# Mutating a minibinder against Mediator subunit 31

The target was Mediator of RNA polymerase II transcription subunit 31, from Debaryomycetaceae.

Target sequence: MAEVDNNNNNNNGCSSNNISPEKHQEQTQYEKLITSLPSRWEIELEFVQSLSNIPYVNYLAQNNYLQDTRFINYLKYLEYWTKPEYSKFLVYPNCLHILKLLQSEKFRKDIVKPEVMNVLMNDMVKLWQE

Starting binder sequence: FREKLRKAAKKAAANGNGKLSADEIEELMKALEEDPDATEREMLLFVQIVKKNSGNEMLYQIALPIYVYKRFARQ

The predicted pose of the binder on its target:
């Protein structure tokens, strides 16, 4: 005699309750651009990886970005990409080596020199292979 | 800067694959550098427009430090 309630109750309350109806308002294209802005994290990911482009770093030095203390503080802030939970997303992890070098005033002054630029590009190939 | 940004955004949006000319991008960059009042959302829109609509990776890389510099100049 089965008096068990036939209750397959999988009450998994999905508290992730973000059921937003997708409302496409055909308003202006300007509004679509504004709603699709990149996140700050995406911009930082792209910028930190651009530091692996040594000619770009030379451009930063020649255009005085590496003389501005506020820009240098931002480079220090970006060192959080060194933590394993962030660095796993990097396609070009050699950028972290360059980021560390950029914390040095000597390196910031030296990178404008083509011979230093060339040596650095060769060293990055060796480091990657090793 | 705001007027030029709005025009650039409309051109970029209308074109789905639209490319701003190098001259248009340089004009926008100069306007941003000279504008003390650009908001963070406007600066993000600038970066997105250049990235998606310049067709030139170097111009996008030049736009990034302008964004960074303006953001931190304001604290």
């Amino acid at each position: 005699m089965a008096e068990v309630d036939n209750n397959n109750n999988n009450n998994n309350g999905c508290s992730s309750n973000n059921i937003s109806p997708e409302k496409h308002q055909e308003q202006t294209q300007y509004e679509k651009l504004i709603t699709s802005l990149p996140s700050r994290w995406e911009i930082e990911l792209e910028f930190v990886q651009s530091l692996s482009n040594i000619p770009y770093v030379n451009y930063l030095a020649q255009n005085n970005y590496l003389q501005d203390t506020r820009f240098i503080n931002y480079l220090k802030y970006l060192e959080y990409w060194t933590k394993p939970e962030y660095s796993k997303f990097l396609v070009y992890p050699n950028c972290l080596h360059i980021l560390k070098l950029l914390q040095s005033e000597k390196f910031r002054k030296d990178i404008v020199k083509p011979e230093v630029m060339n040596v650095l590009m060769n060293d990055m190939v060796k480091l990657w292979q090793e | 800067f705001r007027e030029k940004l709005r025009k650039a955004a409309k051109k970029a949006a209308a074109n789905g694959n639209g490319k701003l000319s190098a001259d248009e991008i340089e004009e926008l960059m100069k306007a941003l550098e000279e504008d003390p009042d650009a908001t963070e959302r406007e600066m993000l829109l600038f970066v997105q427009i250049v990235k998606k609509n310049s067709g030139n990776e170097m111009l996008y890389q030049i736009a990034l430090p302008i964004y960074v510099y303006k953001r931190f100049a304001r604290q």

All structures and binding outcomes here were predicted by computation, and none was measured.

## Design 1: Leu44 to Arg

Leu44 to Arg, in helix 3 of the binder, had a neutral influence on predicted binding. Neither version could be placed reliably on the target, so the swap of a hydrophobic side chain for a charged one could not be interpreted. The starting design remained the reference, the best design so far and the basis for the next mutation.

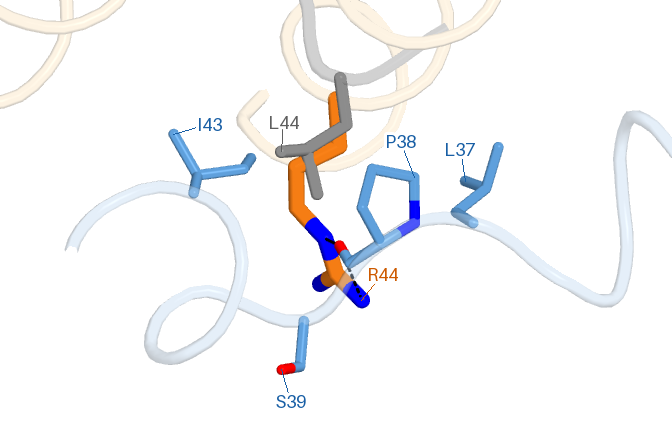
Binder Leu44 to Arg, with the old side chain in gray, the new one in orange, and target Leu37, Pro38, Ser39 and Ile43 in blue. Dashes in these pictures mark polar contacts in a single prediction; the text goes by what most predictions agree on, which may be fewer bonds.

## Design 2: Arg6 to Phe and Arg71 to Trp

When Arg6 to Phe in helix 1 and Arg71 to Trp in helix 4 were introduced into the reference, predicted binding was essentially unchanged. Trading positive charges for aromatic rings left the binder's placement uncertain, and neither mutation was kept.

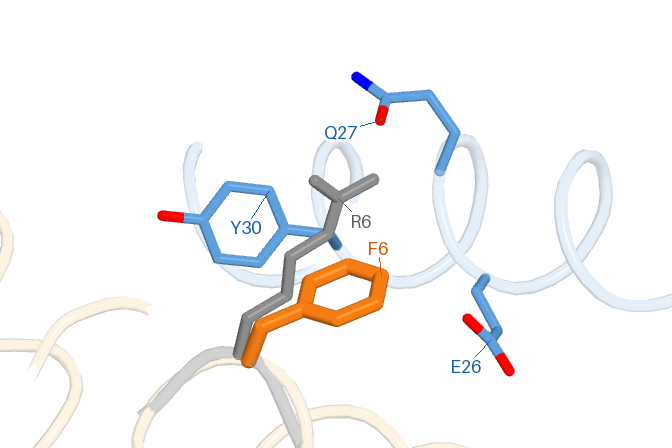
Binder Arg6 to Phe near target Glu26, Gln27 and Tyr30, with the old binder laid onto the new pose.

## Design 3: Phe72 to Met

After Phe72 to Met in binder helix 4, the computed affinity was about the same. The flexible methionine rested against target Tyr74, whereas the phenylalanine had no dependable placement. This contact brought no clear advantage, so Phe72 stayed.

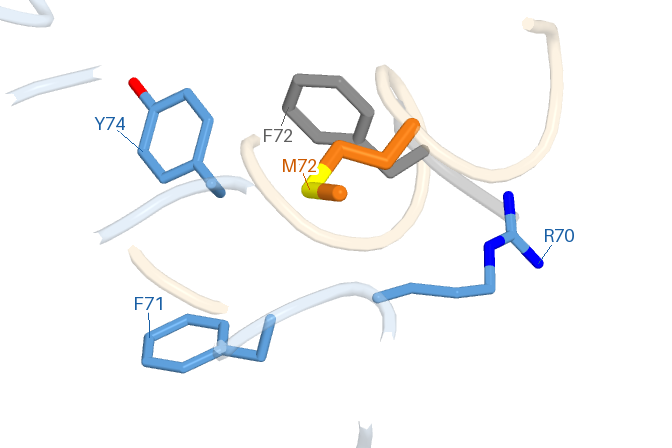
Binder Phe72 to Met with target Arg70, Phe71 and Tyr74.

## Design 4: Pro65 to Val and Val68 to Ile

With Pro65 to Val and Val68 to Ile, both in binder helix 4, predicted binding went up sharply. The binder now took a definite position, with Val65 against target Phe47, Leu60, Tyr65 and Phe71, and Ile68 against target Phe47, Phe71 and Tyr74.

Proline lacks the backbone NH that helical hydrogen bonding needs, so removing it may have let the helix settle onto this largely aromatic patch. The larger isoleucine may also have filled space better. Neither mutation could be credited alone, and both entered the new reference.

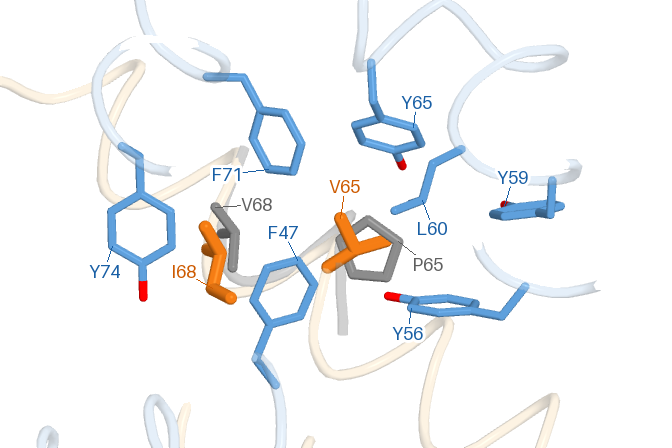
Binder Pro65 to Val and Val68 to Ile with target Phe47, Tyr56, Tyr59, Leu60, Tyr65, Phe71 and Tyr74.

## Design 5: Leu45 to Ser and Ile62 to Leu

Modelled binding by the design with Leu45 to Ser in helix 3 and Ile62 to Leu in helix 4 trailed that of the reference. Binder Leu45 had packed against target Leu37, which the small, polar serine only grazed, and binder Gln48 lost its hydrogen bond to target Ser36. Binder position 62 still met target Tyr59. A looser helix 3 was thus a plausible cause, though the mutations were not separated. Both were dropped.

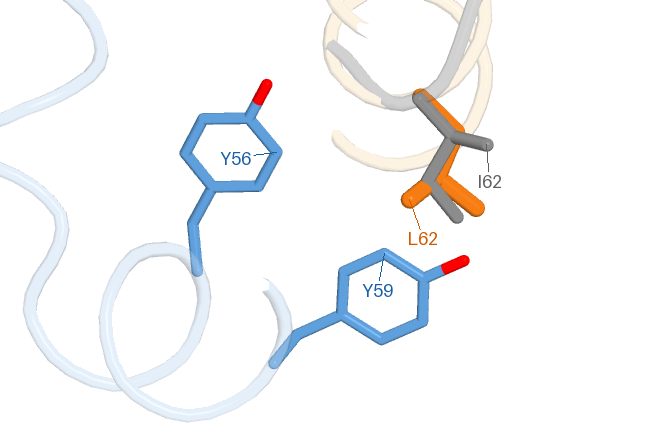
Binder Ile62 to Leu with target Tyr56 and Tyr59.

## Design 6: Ile66 to Arg

With Ile66 to Arg applied to binder helix 4, binding was predicted to be maintained. The isoleucine had only brushed target Tyr65, while the arginine hydrogen-bonded to it. Meanwhile, binder Ile68 lost its packing against target Phe71, perhaps cancelling the gain. The reference stood.

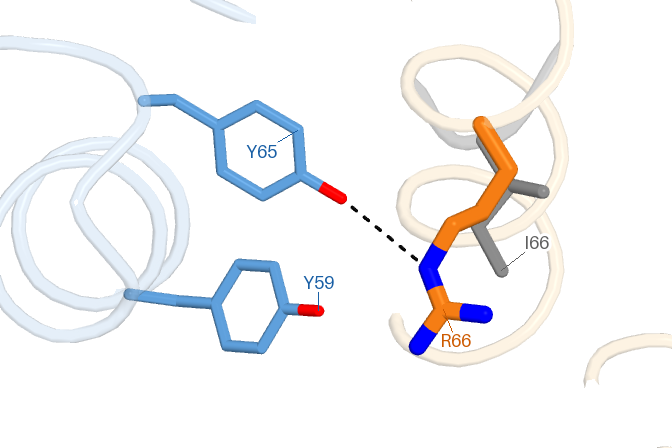
Binder Ile66 to Arg with target Tyr59 and Tyr65.

## Design 7: Lys51 to His and Ile62 to Trp

Lys51 to His in binder helix 3, together with Ile62 to Trp in helix 4, disfavored predicted binding. The lysine's light contact with target Glu46 disappeared with histidine. Tryptophan packed against target Tyr59 as isoleucine had, but binder Met58 came away from target Tyr56. The bulky ring may have disturbed its neighbor, or losing a positive charge near the glutamate may have mattered. Neither mutation was kept.

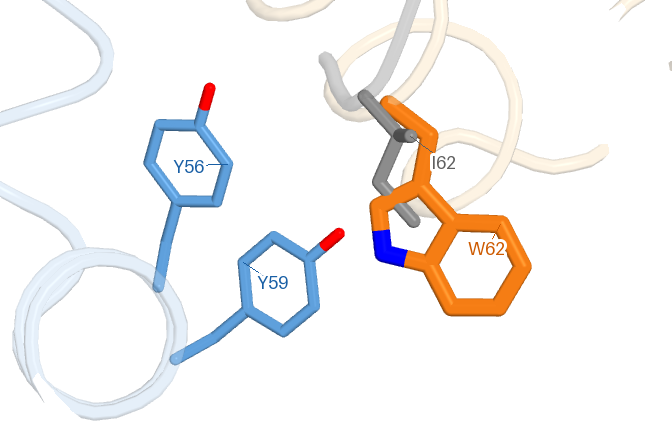
Binder Ile62 to Trp with target Tyr56 and Tyr59.

## Design 8: Ile62 to Val and Tyr67 to Trp

When Ile62 to Val and Tyr67 to Trp were introduced into helix 4 of the reference, predicted binding was greatly weakened. Binder Ile62 had rested on target Tyr59, and binder Tyr67 on target Ile43, but the mutant could no longer be positioned reliably. Shrinking one side chain while enlarging another may have spoiled the helix's fit, although their separate effects were unknown. Both were discarded.

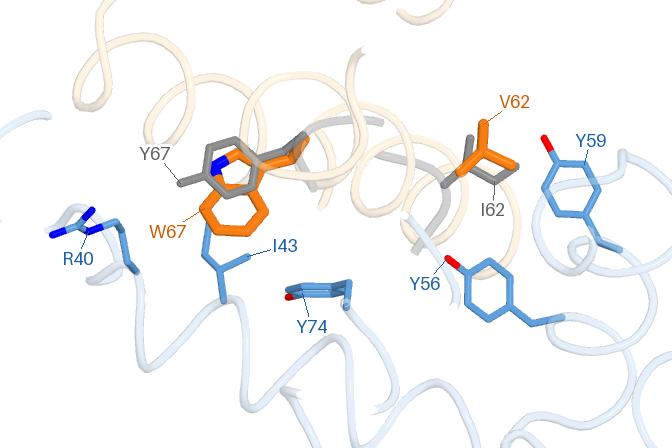
Binder Ile62 to Val and Tyr67 to Trp with target Arg40, Ile43, Tyr56, Tyr59 and Tyr74.

## Design 9: Ala13 to Val

After Ala13 to Val in binder helix 1, the expected affinity was about the same. Valine kept the alanine's contact with target Gln29 and also reached target Tyr30, while binder Gln48 gained packing against target Leu33. The extra contacts brought no evident benefit, and Ala13 stayed.

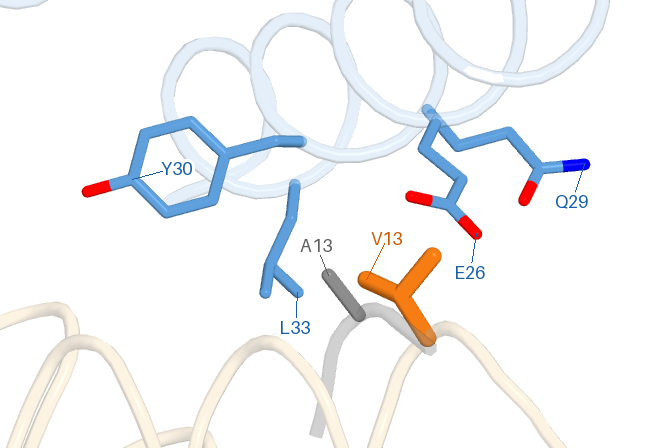
Binder Ala13 to Val with target Glu26, Gln29, Tyr30 and Leu33.

## Design 10: Leu64 to Ile

Predicted binding stayed put with Leu64 to Ile in binder helix 4. Leucine had lain against target Ile43, Glu46 and Phe47, whereas isoleucine, which branches closer to the backbone, retained only Phe47. A similarly sized hydrophobic group on that ring was apparently sufficient. The reference kept Leu64.

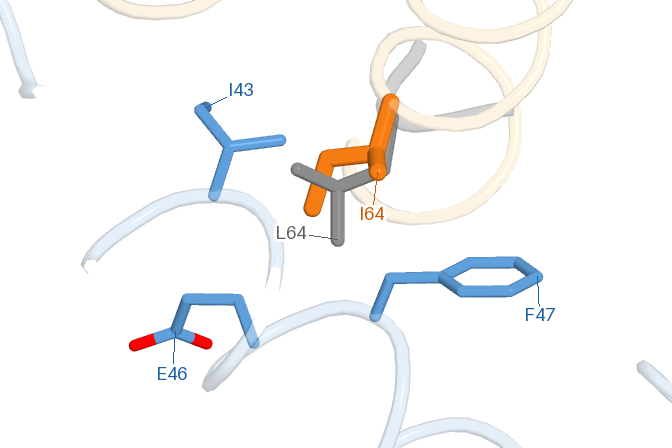
Binder Leu64 to Ile with target Ile43, Glu46 and Phe47.

## Design 11: Val65 to Gly

Computed binding by the design with Val65 to Gly in helix 4 surpassed that of the reference. Valine had packed against target Phe47, Leu60, Tyr65 and Phe71, while glycine only skimmed target Phe47, Tyr56 and Tyr65.

These contacts did not explain the gain, and glycine usually destabilizes helices. Possibly the absence of a side chain let the helix sit more comfortably against the aromatic surface. Valine's packing was evidently dispensable, and this design became the reference.

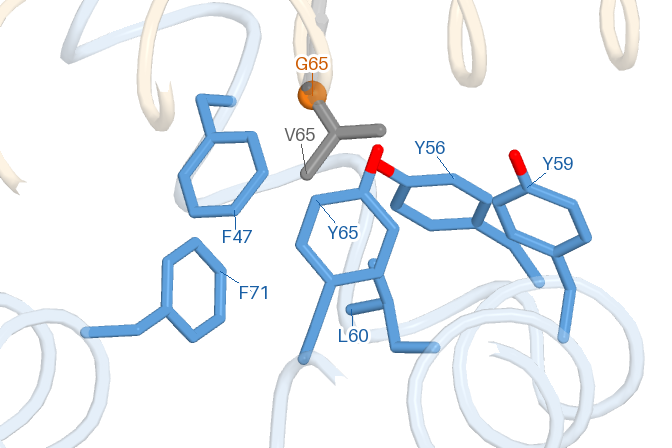
Binder Val65 to Gly with target Phe47, Tyr56, Tyr59, Leu60, Tyr65 and Phe71.

## Design 12: Gln48 to Trp and Leu64 to Met

With Gln48 to Trp in binder helix 3 and Leu64 to Met in helix 4, binding was predicted to be greatly reduced. Tryptophan kept the glutamine's packing against target Leu37 and Pro38 and added Leu33, but gave up the hydrogen bond to the backbone of target Ser36. Methionine held target Glu46 and Phe47 but lost Ile43, and binder Arg41 left target Leu37.

Replacing a well-placed polar amide with a large ring may have been costly, though the methionine could have contributed. Neither was carried forward.

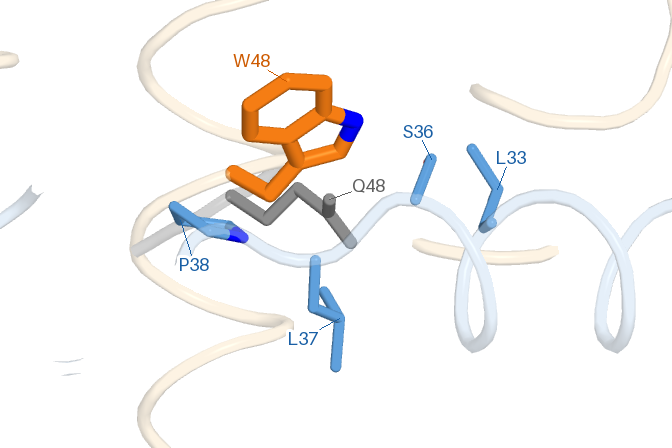
Binder Gln48 to Trp with target Leu33, Ser36, Leu37 and Pro38.

## Design 13: Leu64 to Phe

Leu64 to Phe in binder helix 4 disfavored modelled binding. The ring met target Ile43, Glu46 and Phe47 just as leucine had, but contacts shifted elsewhere. Binder Tyr69 gained a hydrogen bond to target Arg70, and binder Ala73 reached target Phe71. In helix 3, binder Arg41 and Leu45 lost target Leu37, and binder Leu44 lost target Ile43. The larger side chain may have tilted the binder and lifted that helix. Leu64 stayed.

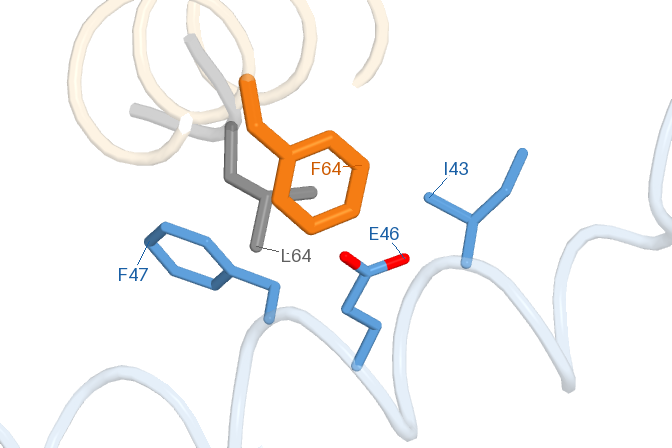
Binder Leu64 to Phe with target Ile43, Glu46 and Phe47.

## Design 14: Ala14 to Asn

When Ala14 to Asn was introduced into the loop after helix 1 of the reference, predicted binding was essentially unchanged. Alanine had made glancing contact with target Glu26, and asparagine found no lasting partner on the target. The position seemed peripheral, and the mutation was not kept.

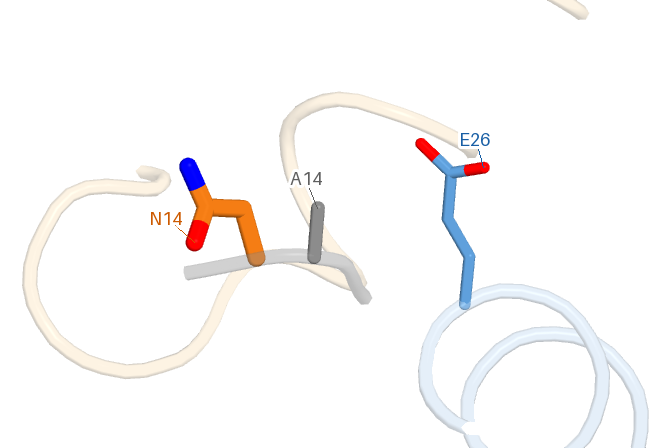
Binder Ala14 to Asn with target Glu26.

## Design 15: Ala73 to Ile

After Ala73 to Ile, at the end of binder helix 4, the predicted affinity was higher. Alanine had hydrogen-bonded to target Arg70 through its backbone, whereas isoleucine packed against target Arg70, Phe71 and Tyr74. A larger hydrophobic side chain plausibly covered those rings better.

Elsewhere, binder Gln48 gained a hydrogen bond to the backbone of target Leu33, binder Met58 reached target Pro55, and binder Ile68 exchanged target Phe71 for Ile43. Binder Arg71 also no longer sat close to the like-charged target Arg40, so the benefit may have been spread across the interface. This design became the reference.

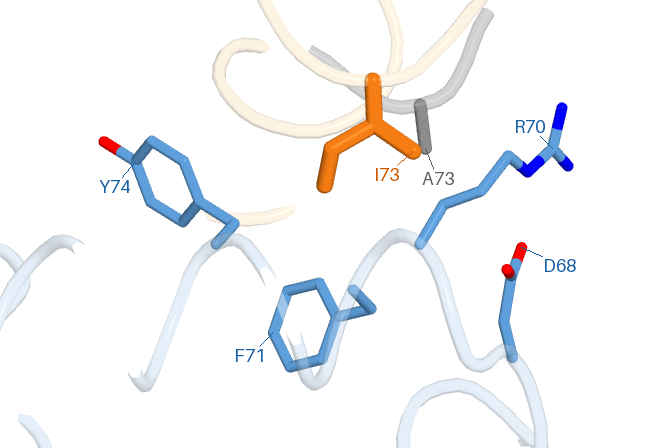
Binder Ala73 to Ile with target Asp68, Arg70, Phe71 and Tyr74.

## Design 16: Arg71 to Ile

Computed binding went down with Arg71 to Ile in binder helix 4. The arginine had made no persistent target contact, and isoleucine merely grazed target Arg40. Binder Ile73, however, lost its packing against target Tyr74, suggesting an indirect effect on how the end of the helix sat. Arg71 was retained.

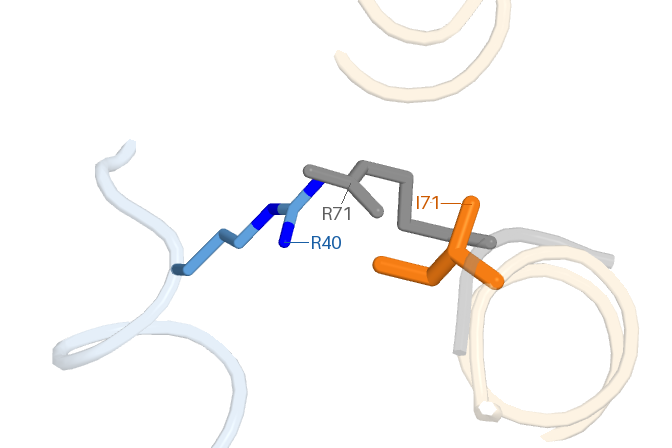
Binder Arg71 to Ile with target Arg40.

## Design 17: Lys10 to Arg

Predicted binding by the design with Lys10 to Arg in helix 1 resembled that of the reference. Lysine had lightly touched target Glu26, while arginine, despite carrying the same charge, formed no stable target contact. Binder Gln48 lost its hydrogen bond to the backbone of target Leu33, apparently at little cost. The reference was unchanged.

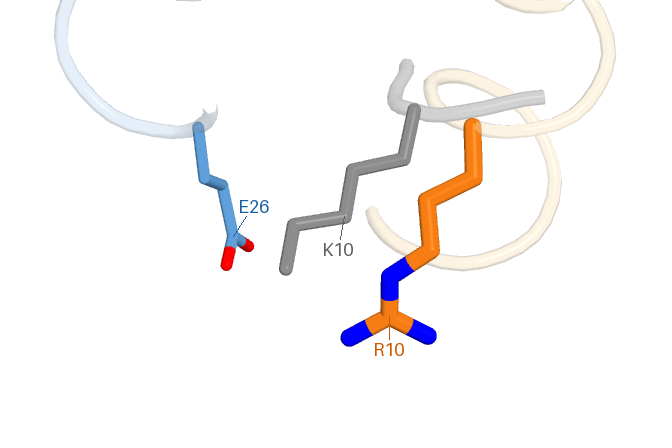
Binder Lys10 to Arg with target Glu26.

## Design 18: Gln61 to His and Arg74 to Gln

With Gln61 to His in binder helix 4 and Arg74 to Gln in the following loop, binding was predicted to be enhanced. Histidine reproduced the glutamine's contacts: packing against target Ser50, Asn53 and Tyr56, a hydrogen bond to Asn53, and a backbone hydrogen bond to Tyr56. Binder Gln74 just reached target Arg70, whereas Arg74 had lacked a consistent target partner.

Such similar contacts left the gain unexplained. The ring may have fitted more snugly, or removing a positive charge near target Arg70 may have helped. Both mutations were carried forward.

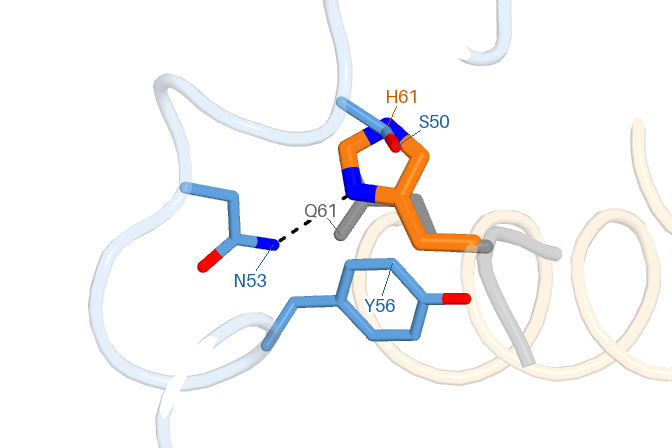
Binder Gln61 to His with target Ser50, Asn53 and Tyr56.

## The resulting binder

Design 18 was the best overall, with a confidently modelled interface and far better predicted binding than the start. It carried Gln61 to His, Pro65 to Gly, Val68 to Ile, Ala73 to Ile and Arg74 to Gln.

Final binder sequence: FREKLRKAAKKAAANGNGKLSADEIEELMKALEEDPDATEREMLLFVQIVKKNSGNEMLYHIALGIYIYKRFIQQ

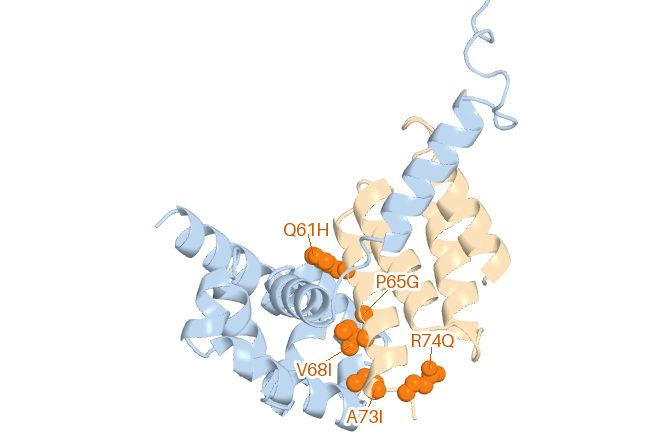
The whole final complex, with the target in pale blue, the binder in pale orange, and side chains that differ from the start as orange spheres.

## What this target wants from a binder

The predictions favored a largely hydrophobic helix 4 laid along the target's aromatic surface. Binder position 64 suited leucine or isoleucine against target Phe47, and binder Ile68 met target Phe47 and Tyr74. Single mutations supported glycine over valine at binder position 65, and isoleucine over alanine at position 73, beside target Arg70, Phe71 and Tyr74. Binder Met58, Ile62, Tyr67 and Phe72 extended the packing.

The favored model also set binder Leu44 and Leu45 of helix 3 against target Leu37. Polar contacts joined binder Gln48 to target Ser36, binder His61 to target Asn53, and binder Tyr69 to target Asp68 and Arg70. Target Glu46 formed a salt bridge with binder Lys51 and a hydrogen bond with binder Tyr60. None of these polar side chains was tested alone.

The predictions argued against phenylalanine at binder position 64 and isoleucine at 71. Less certainly, because the mutations came in pairs, they disfavored proline at 65, serine at 45, histidine at 51, tryptophan at 48 or 67, and replacing Ile62. Overall, they favored side chains sized to keep helices 3 and 4 seated together over simply adding bulk or contacts.